A nanobody against a WG repeat-containing protein

An exposed stretch of β-strand poses a double chemical problem: its backbone needs hydrogen-bond partners in the right geometry, while its oily and aromatic side chains need a surface that fits them. Here a nanobody faces such a site on a WG repeat-containing protein from Bacteroidales. All structures and effects on binding are computed estimates, and none has been tested by experiment.

The target sequence is: MDSTNWVFVDKEMNIISEEYEDVQPFNEGYAAVKKNNLWGYIDTTFQVKISYKYDQCSSFKNGLASFEIRGGKSLIIEGYINKKGEVVWQKEYSNWQ

The starting nanobody, numbered sequentially along its chain, is: QVQLVESGGGLVQAGGSLRLSCAASGYISSTTYMGWFRQAPGKEREGVAAMGLSSGGPLYADSVKGRFTISRDKGKNTVYLQMDSLKPEDTATYYCAALGRIPYALIVKHWGQGTQVTVSS

In the starting model, the binder's CDR3 loop lies alongside a target strand, with binder L106 and V108 making backbone hydrogen bonds to target V9 and V7. Binder F37, A50 and L59 together cover target V9, K11, M13 and I15. Each trial mutates the best design so far, called the incumbent.

What would you expect I107L+V108Y to do to the strength of binding, if anything? Probably weaken it, according to the prediction. Binder I107 rests against target W6, F8 and V23, while binder V108 lies against target V7. Leucine moves a branch point and tyrosine adds a large ring, so the loop loses β-branched residues that generally suit a strand. The variant has no reliable modelled pose to confirm that explanation, and the starting design stays.

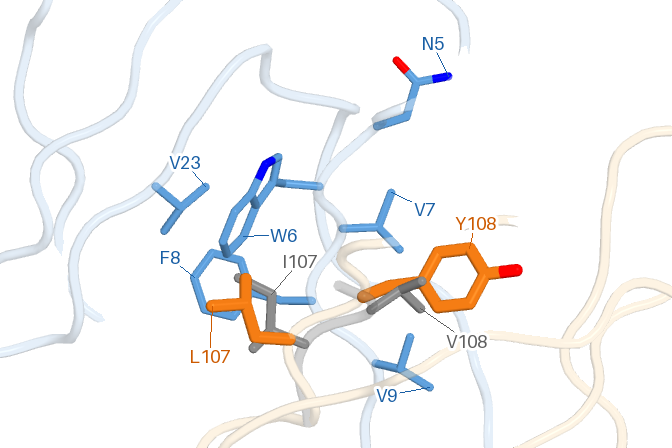
I107L+V108Y is shown near target W6, V7, F8 and V23, with old side chains gray, new ones orange and target residues blue. Dashes in these pictures mark polar contacts in a single prediction; the text follows the consensus of the predictions, so the two can differ.

Would L106G+I107N strengthen the binder's grip on the target? No, it is predicted to weaken the grip greatly. Glycine could still offer the backbone bond that binder L106 makes to target V9, but it is much more flexible, and asparagine brings a polar amide to the oily patch around target W6 and F8. Either could be costly, though no dependable complex emerges to show how. Both are dropped.

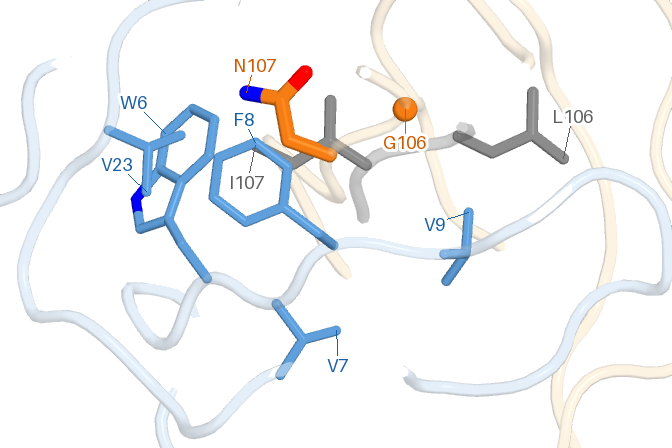
L106G+I107N is shown with target W6, V7, F8, V9 and V23.

Does A50W+L106Q hurt binding? Yes, predicted binding suffers badly. The small A50 in the binder's CDR2 touches target M13, and tryptophan may not fit there. Glutamine also makes binder position 106 polar where the loop pairs with target V9. The variant cannot be placed with confidence, so the cause stays open and the incumbent stands.

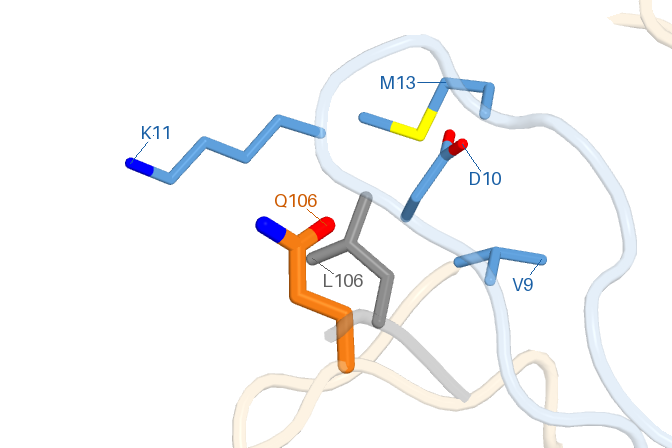
L106Q is shown beside target V9, D10, K11 and M13.

After I107M+V108Y, does the binder hold the target more or less avidly? Less avidly, the model suggests. Binder M107 still meets target W6, F8 and V23. Binder Y108 keeps the backbone bond to target V7 but loses valine's packing against it, and binder L99 leaves target V9. New contacts from binder A105, L106 and K109 to target F8, V9 and T4, respectively, apparently fail to compensate, and the pair is discarded.

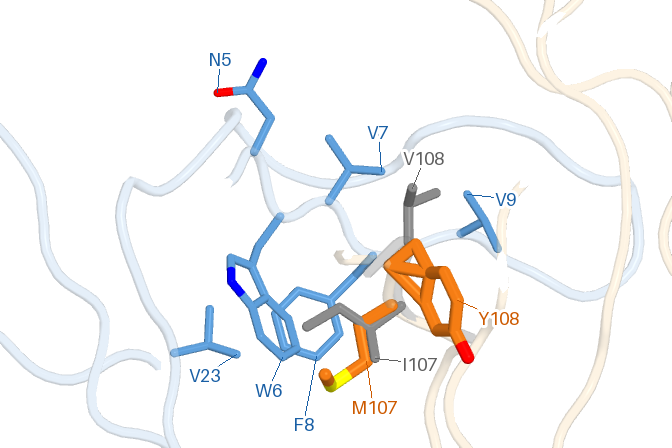
I107M+V108Y is shown with target N5 through V9 and V23.

What effect, if any, would you expect from L99V+V108Q? Probably much weaker binding, by the computed result. Binder L99 and V108 cover target V9 and V7. Shortening the first and making the second polar could leave these valines poorly buried, although that is an inference made without a trustworthy pose. Neither mutation is kept.

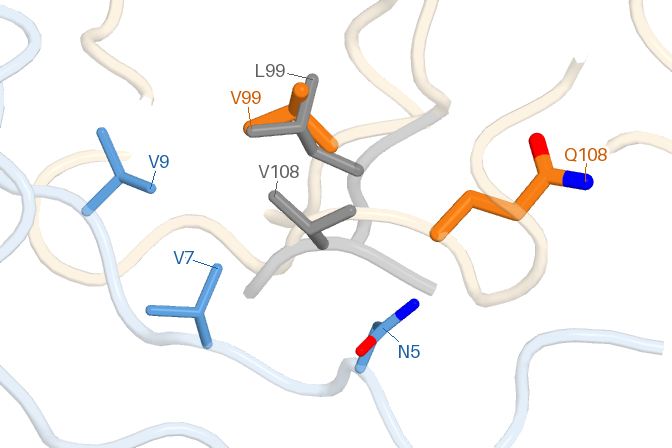
L99V+V108Q is laid onto the earlier design's pose, near target N5, V7 and V9.

Would Y104F+I107N tighten the grip? No, the predicted grip is weaker. Binder Y104, which touches target T44, loses its hydroxyl, and asparagine again replaces the hydrocarbon facing target W6, F8 and V23. The binding geometry is uncertain. Both trials with I107N lose, which hints that polarity is unwelcome there, but neither isolates it. The starting design remains the incumbent.

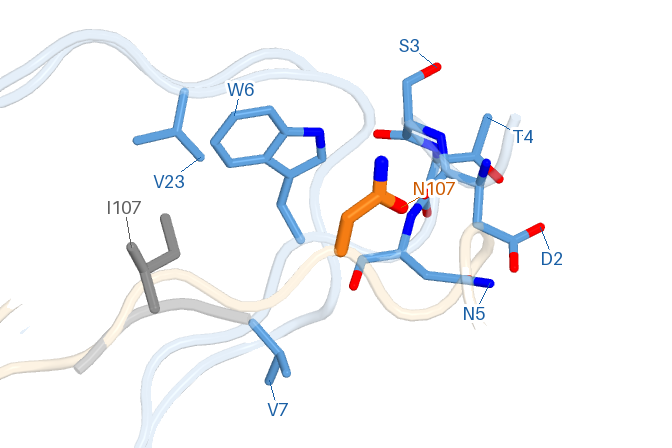
I107N is laid onto the earlier design's pose, with target D2 through V7 and V23.

Does L106I+I107V hurt binding? Yes, it is predicted to. Both side chains stay oily, but binder position 106 gains a branch beside its backbone bond to target V9, and position 107 loses a carbon facing target W6, F8 and V23. With no convincing model of the complex, contacts cannot explain the loss. The pair is set aside.

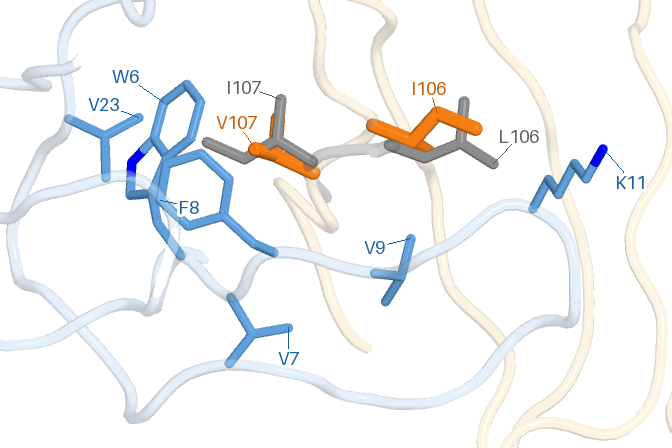
L106I+I107V is shown with target W6 through V9, K11 and V23.

After I102N+K109F, does the binder bind more or less avidly? More avidly, the prediction says. Binder F109 lies against target W6 as lysine did, but offers an uncharged aromatic face, plausibly a better partner for an indole ring. Binder N102 only grazes target F8 and F26, where isoleucine was packed, while binder A105 and Y104 pick up contacts with those rings, respectively. The credit cannot be divided, and both mutations enter the new incumbent.

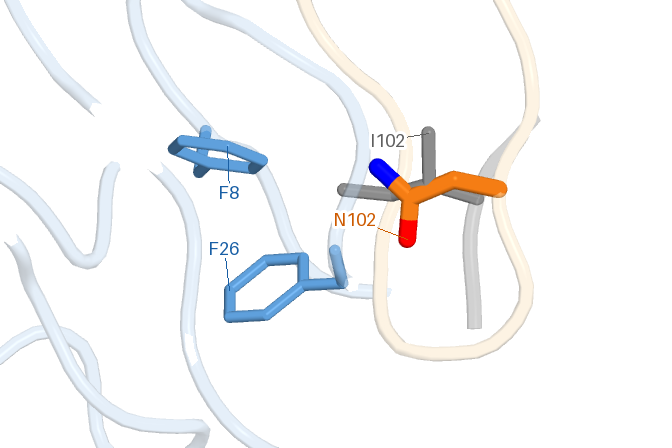
I102N is shown beside target F8 and F26.

What do you expect L99Y+F109W to do to binding, if anything? Probably weaken it severely, going by the model. Binder L99 sits against target V9 and binder F109 against target W6, at opposite ends of CDR3. Larger rings may crowd these contacts, but the variant's placement is too uncertain to tell. The incumbent keeps L99 and F109.

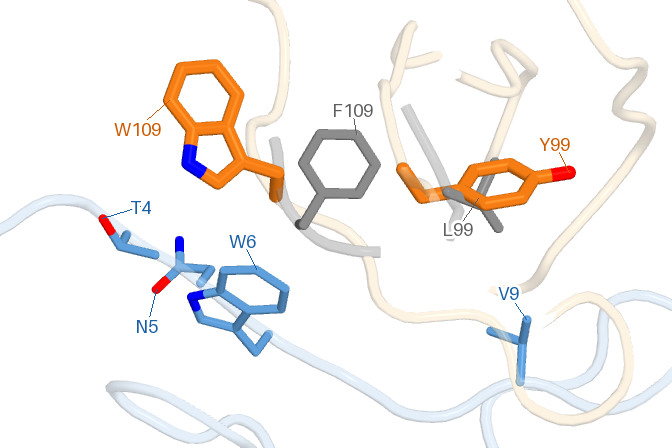
L99Y+F109W is shown with target T4, N5, W6 and V9.

Would Y104D+I107V strengthen the binder's hold? Yes, predicted binding strengthens. Binder D104 gives up tyrosine's contacts with target F26 and T44 and finds no lasting partner, while binder V107 keeps target W6 and F8 but no longer reaches V23. The gains appear at binder N102, which now nestles against target F8 and P25 and hydrogen-bonds to the backbone of Q24. The smaller side chains may let the loop settle differently. Both are carried forward, and since I107V lost alongside L106I, its worth cannot be judged apart from its neighbours.

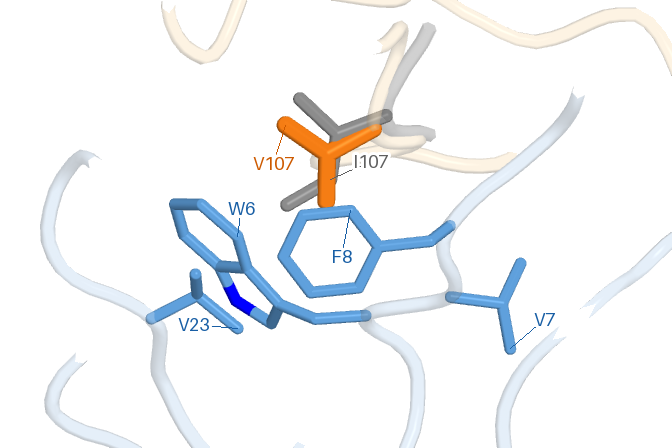
I107V is shown with target W6, V7, F8 and V23.

Does N102R+F109Y hurt binding? Yes, modelled binding falls sharply. In the incumbent, binder N102 hydrogen-bonds to the backbone of target Q24 and F26. The long, charged arginine loses both bonds and merely brushes target W6, F8, P25 and F26, and binder P103 comes away from target F26. Binder Y109 still meets target W6, so the visible damage centres on position 102, though the mutations are not tested separately. Neither is retained.

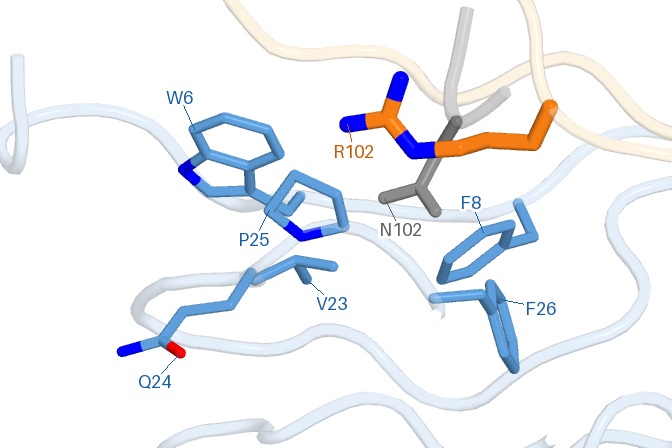
N102R is shown with target W6, F8 and V23 through F26.

After N102F+F109M, is the target held more or less avidly? Less avidly, by the computed estimate. Binder F102 spreads over target F8, V23, Q24, P25 and F26, but its ring cannot replace asparagine's hydrogen bonds. Binder M109 touches target W6 without an aromatic face, and binder P103 again loses target F26. Broader oily contact seems not to repay these losses, so the incumbent is unchanged.

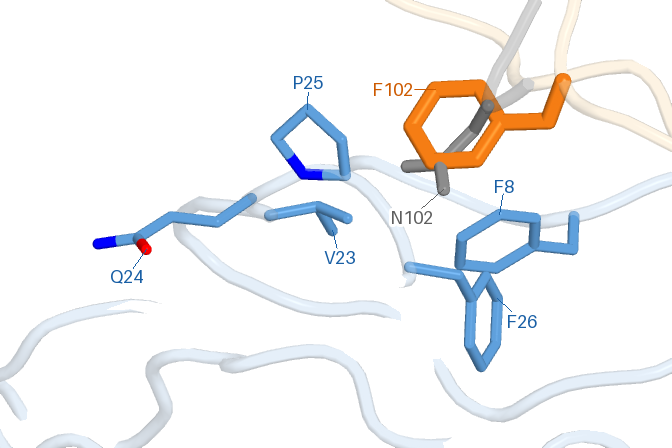
N102F is shown with target F8 and V23 through F26.

What would you expect of N102L+L106Y, if anything? Probably weaker binding, as predicted. Binder L102 keeps only target F8, giving up P25 and the bonds to Q24 and F26, and binder P103 parts from target F26. Binder Y106 preserves the backbone bond to target V9 and adds contacts with D10 and K11, which may be too little to offset the missing hydrogen bonds. Both mutations are dropped.

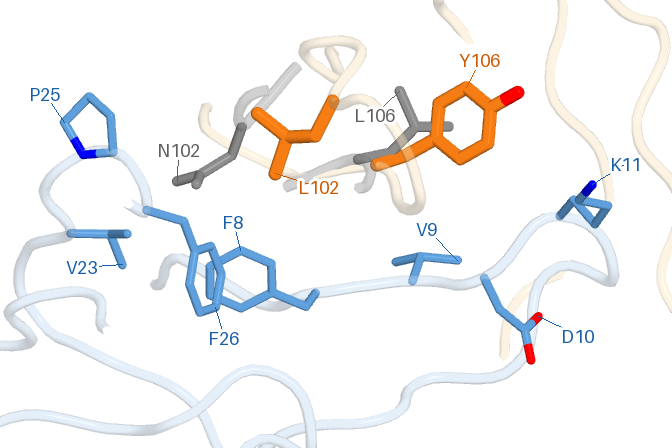
N102L+L106Y is shown with target F8 through K11, V23, P25 and F26.

Would G100K+P103G strengthen the grip? Yes, the modelled grip is stronger. Binder G100 has no persistent contact, whereas K100 reaches target W6, perhaps laying its hydrocarbon stem along the ring. Binder G103 only skims target F26, where proline was packed, and the binder's framework R45 gains a contact with target M1. Extra cover for target W6, a freer turn in the loop, or both could account for the gain. Both mutations join the incumbent.

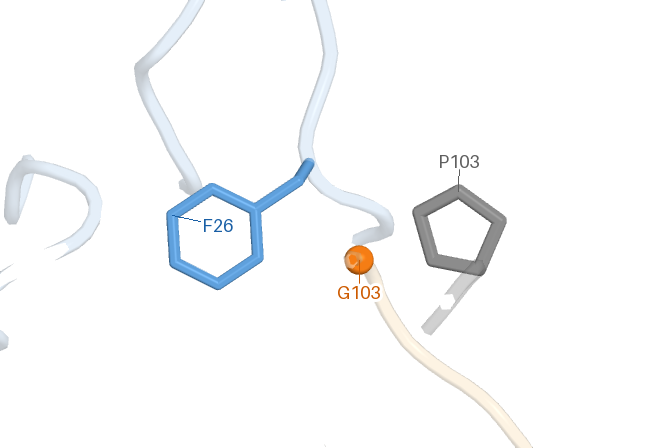
P103G is shown beside target F26.

Does L106Y+V107M hurt binding? Yes, the predicted loss is large. Binder Y106 keeps its backbone bond and adds packing against target V9, D10 and K11, while binder M107 extends beyond target W6 and F8 to V23 and P25. However, binder L99, K100 and N102 lose their contacts with target V9, W6 and F8, respectively, although N102 gains one with F26. The added bulk may displace the rest of the loop. The incumbent stands.

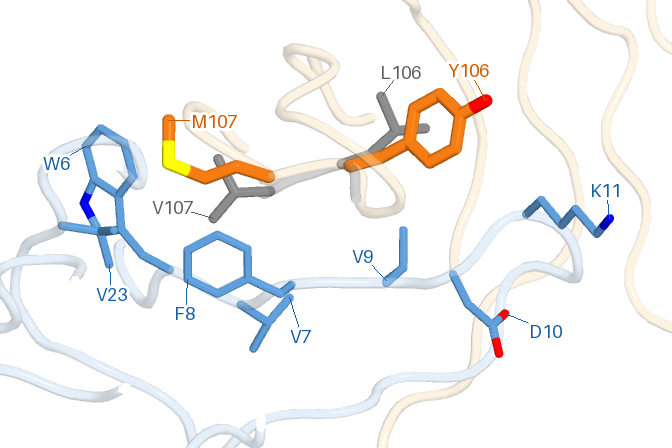
L106Y+V107M is shown with target W6 through K11 and V23.

After N102Y+V107L, does the binder bind more or less avidly? Far less avidly, the model indicates. Binder Y102 lies against target F8, P25 and F26 without asparagine's bonds to the backbone. Binder L107 adds target V7 and V23 to its partners, but binder L99, K100 and W111 lose target V9, W6 and V7, respectively. Local gains again seem to cost contacts elsewhere, and neither mutation is kept.

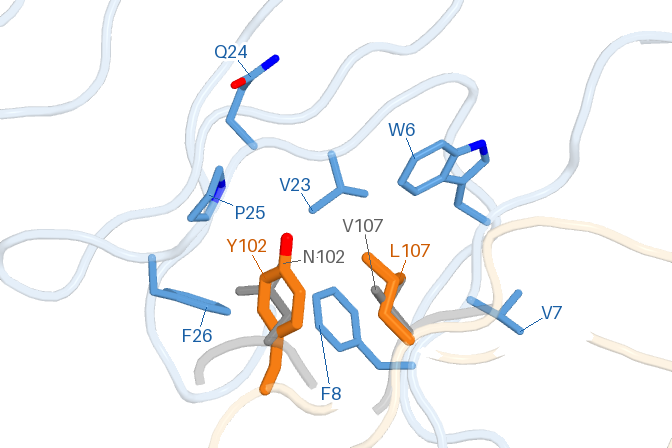
N102Y+V107L is shown with target W6 through F8 and V23 through F26.

The best design overall carries G100K+I102N+P103G+Y104D+I107V+K109F. It has a confidently modelled interface and is predicted to bind far better than the start.

Its sequence is: QVQLVESGGGLVQAGGSLRLSCAASGYISSTTYMGWFRQAPGKEREGVAAMGLSSGGPLYADSVKGRFTISRDKGKNTVYLQMDSLKPEDTATYYCAALKRNGDALVVFHWGQGTQVTVSS

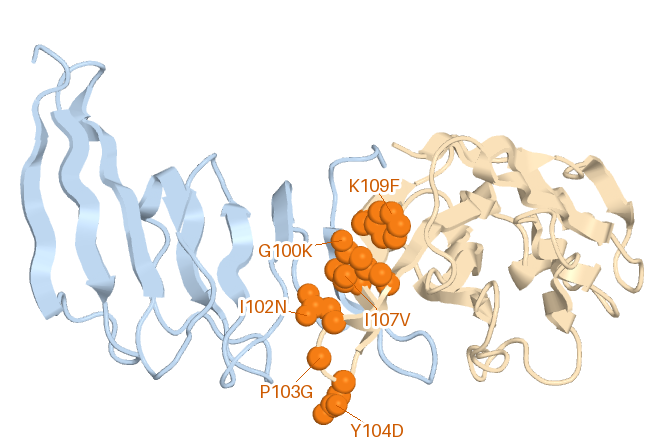
The whole final complex is shown with the target pale blue, the binder pale orange and the side chains that differ from the start as orange spheres.

For this target, the predictions favor a CDR3 that pairs with the backbone of target V7 and V9 through binder V108 and L106, with a compact, oily V107 between them facing target W6 and F8. They favor binder K100 and F109 around target W6, and a short amide at binder position 102 to hydrogen-bond to the backbone of target Q24 and F26. Binder F37, A50, L59 and L99 supply nonpolar cover for target V9, K11, M13 and I15, while binder W111 meets target M1, N5 and V7. Binder positions 103 and 104 seem to need little direct contact.

The predictions disfavor variants with polar residues or glycine in binder positions 106 to 108, added bulk there or at position 50, or a replacement for L99 or N102. Because the mutations come in pairs, each preference is an inference. Together they favor preserving hydrogen bonds and the fit of the whole loop over giving any one side chain more to touch.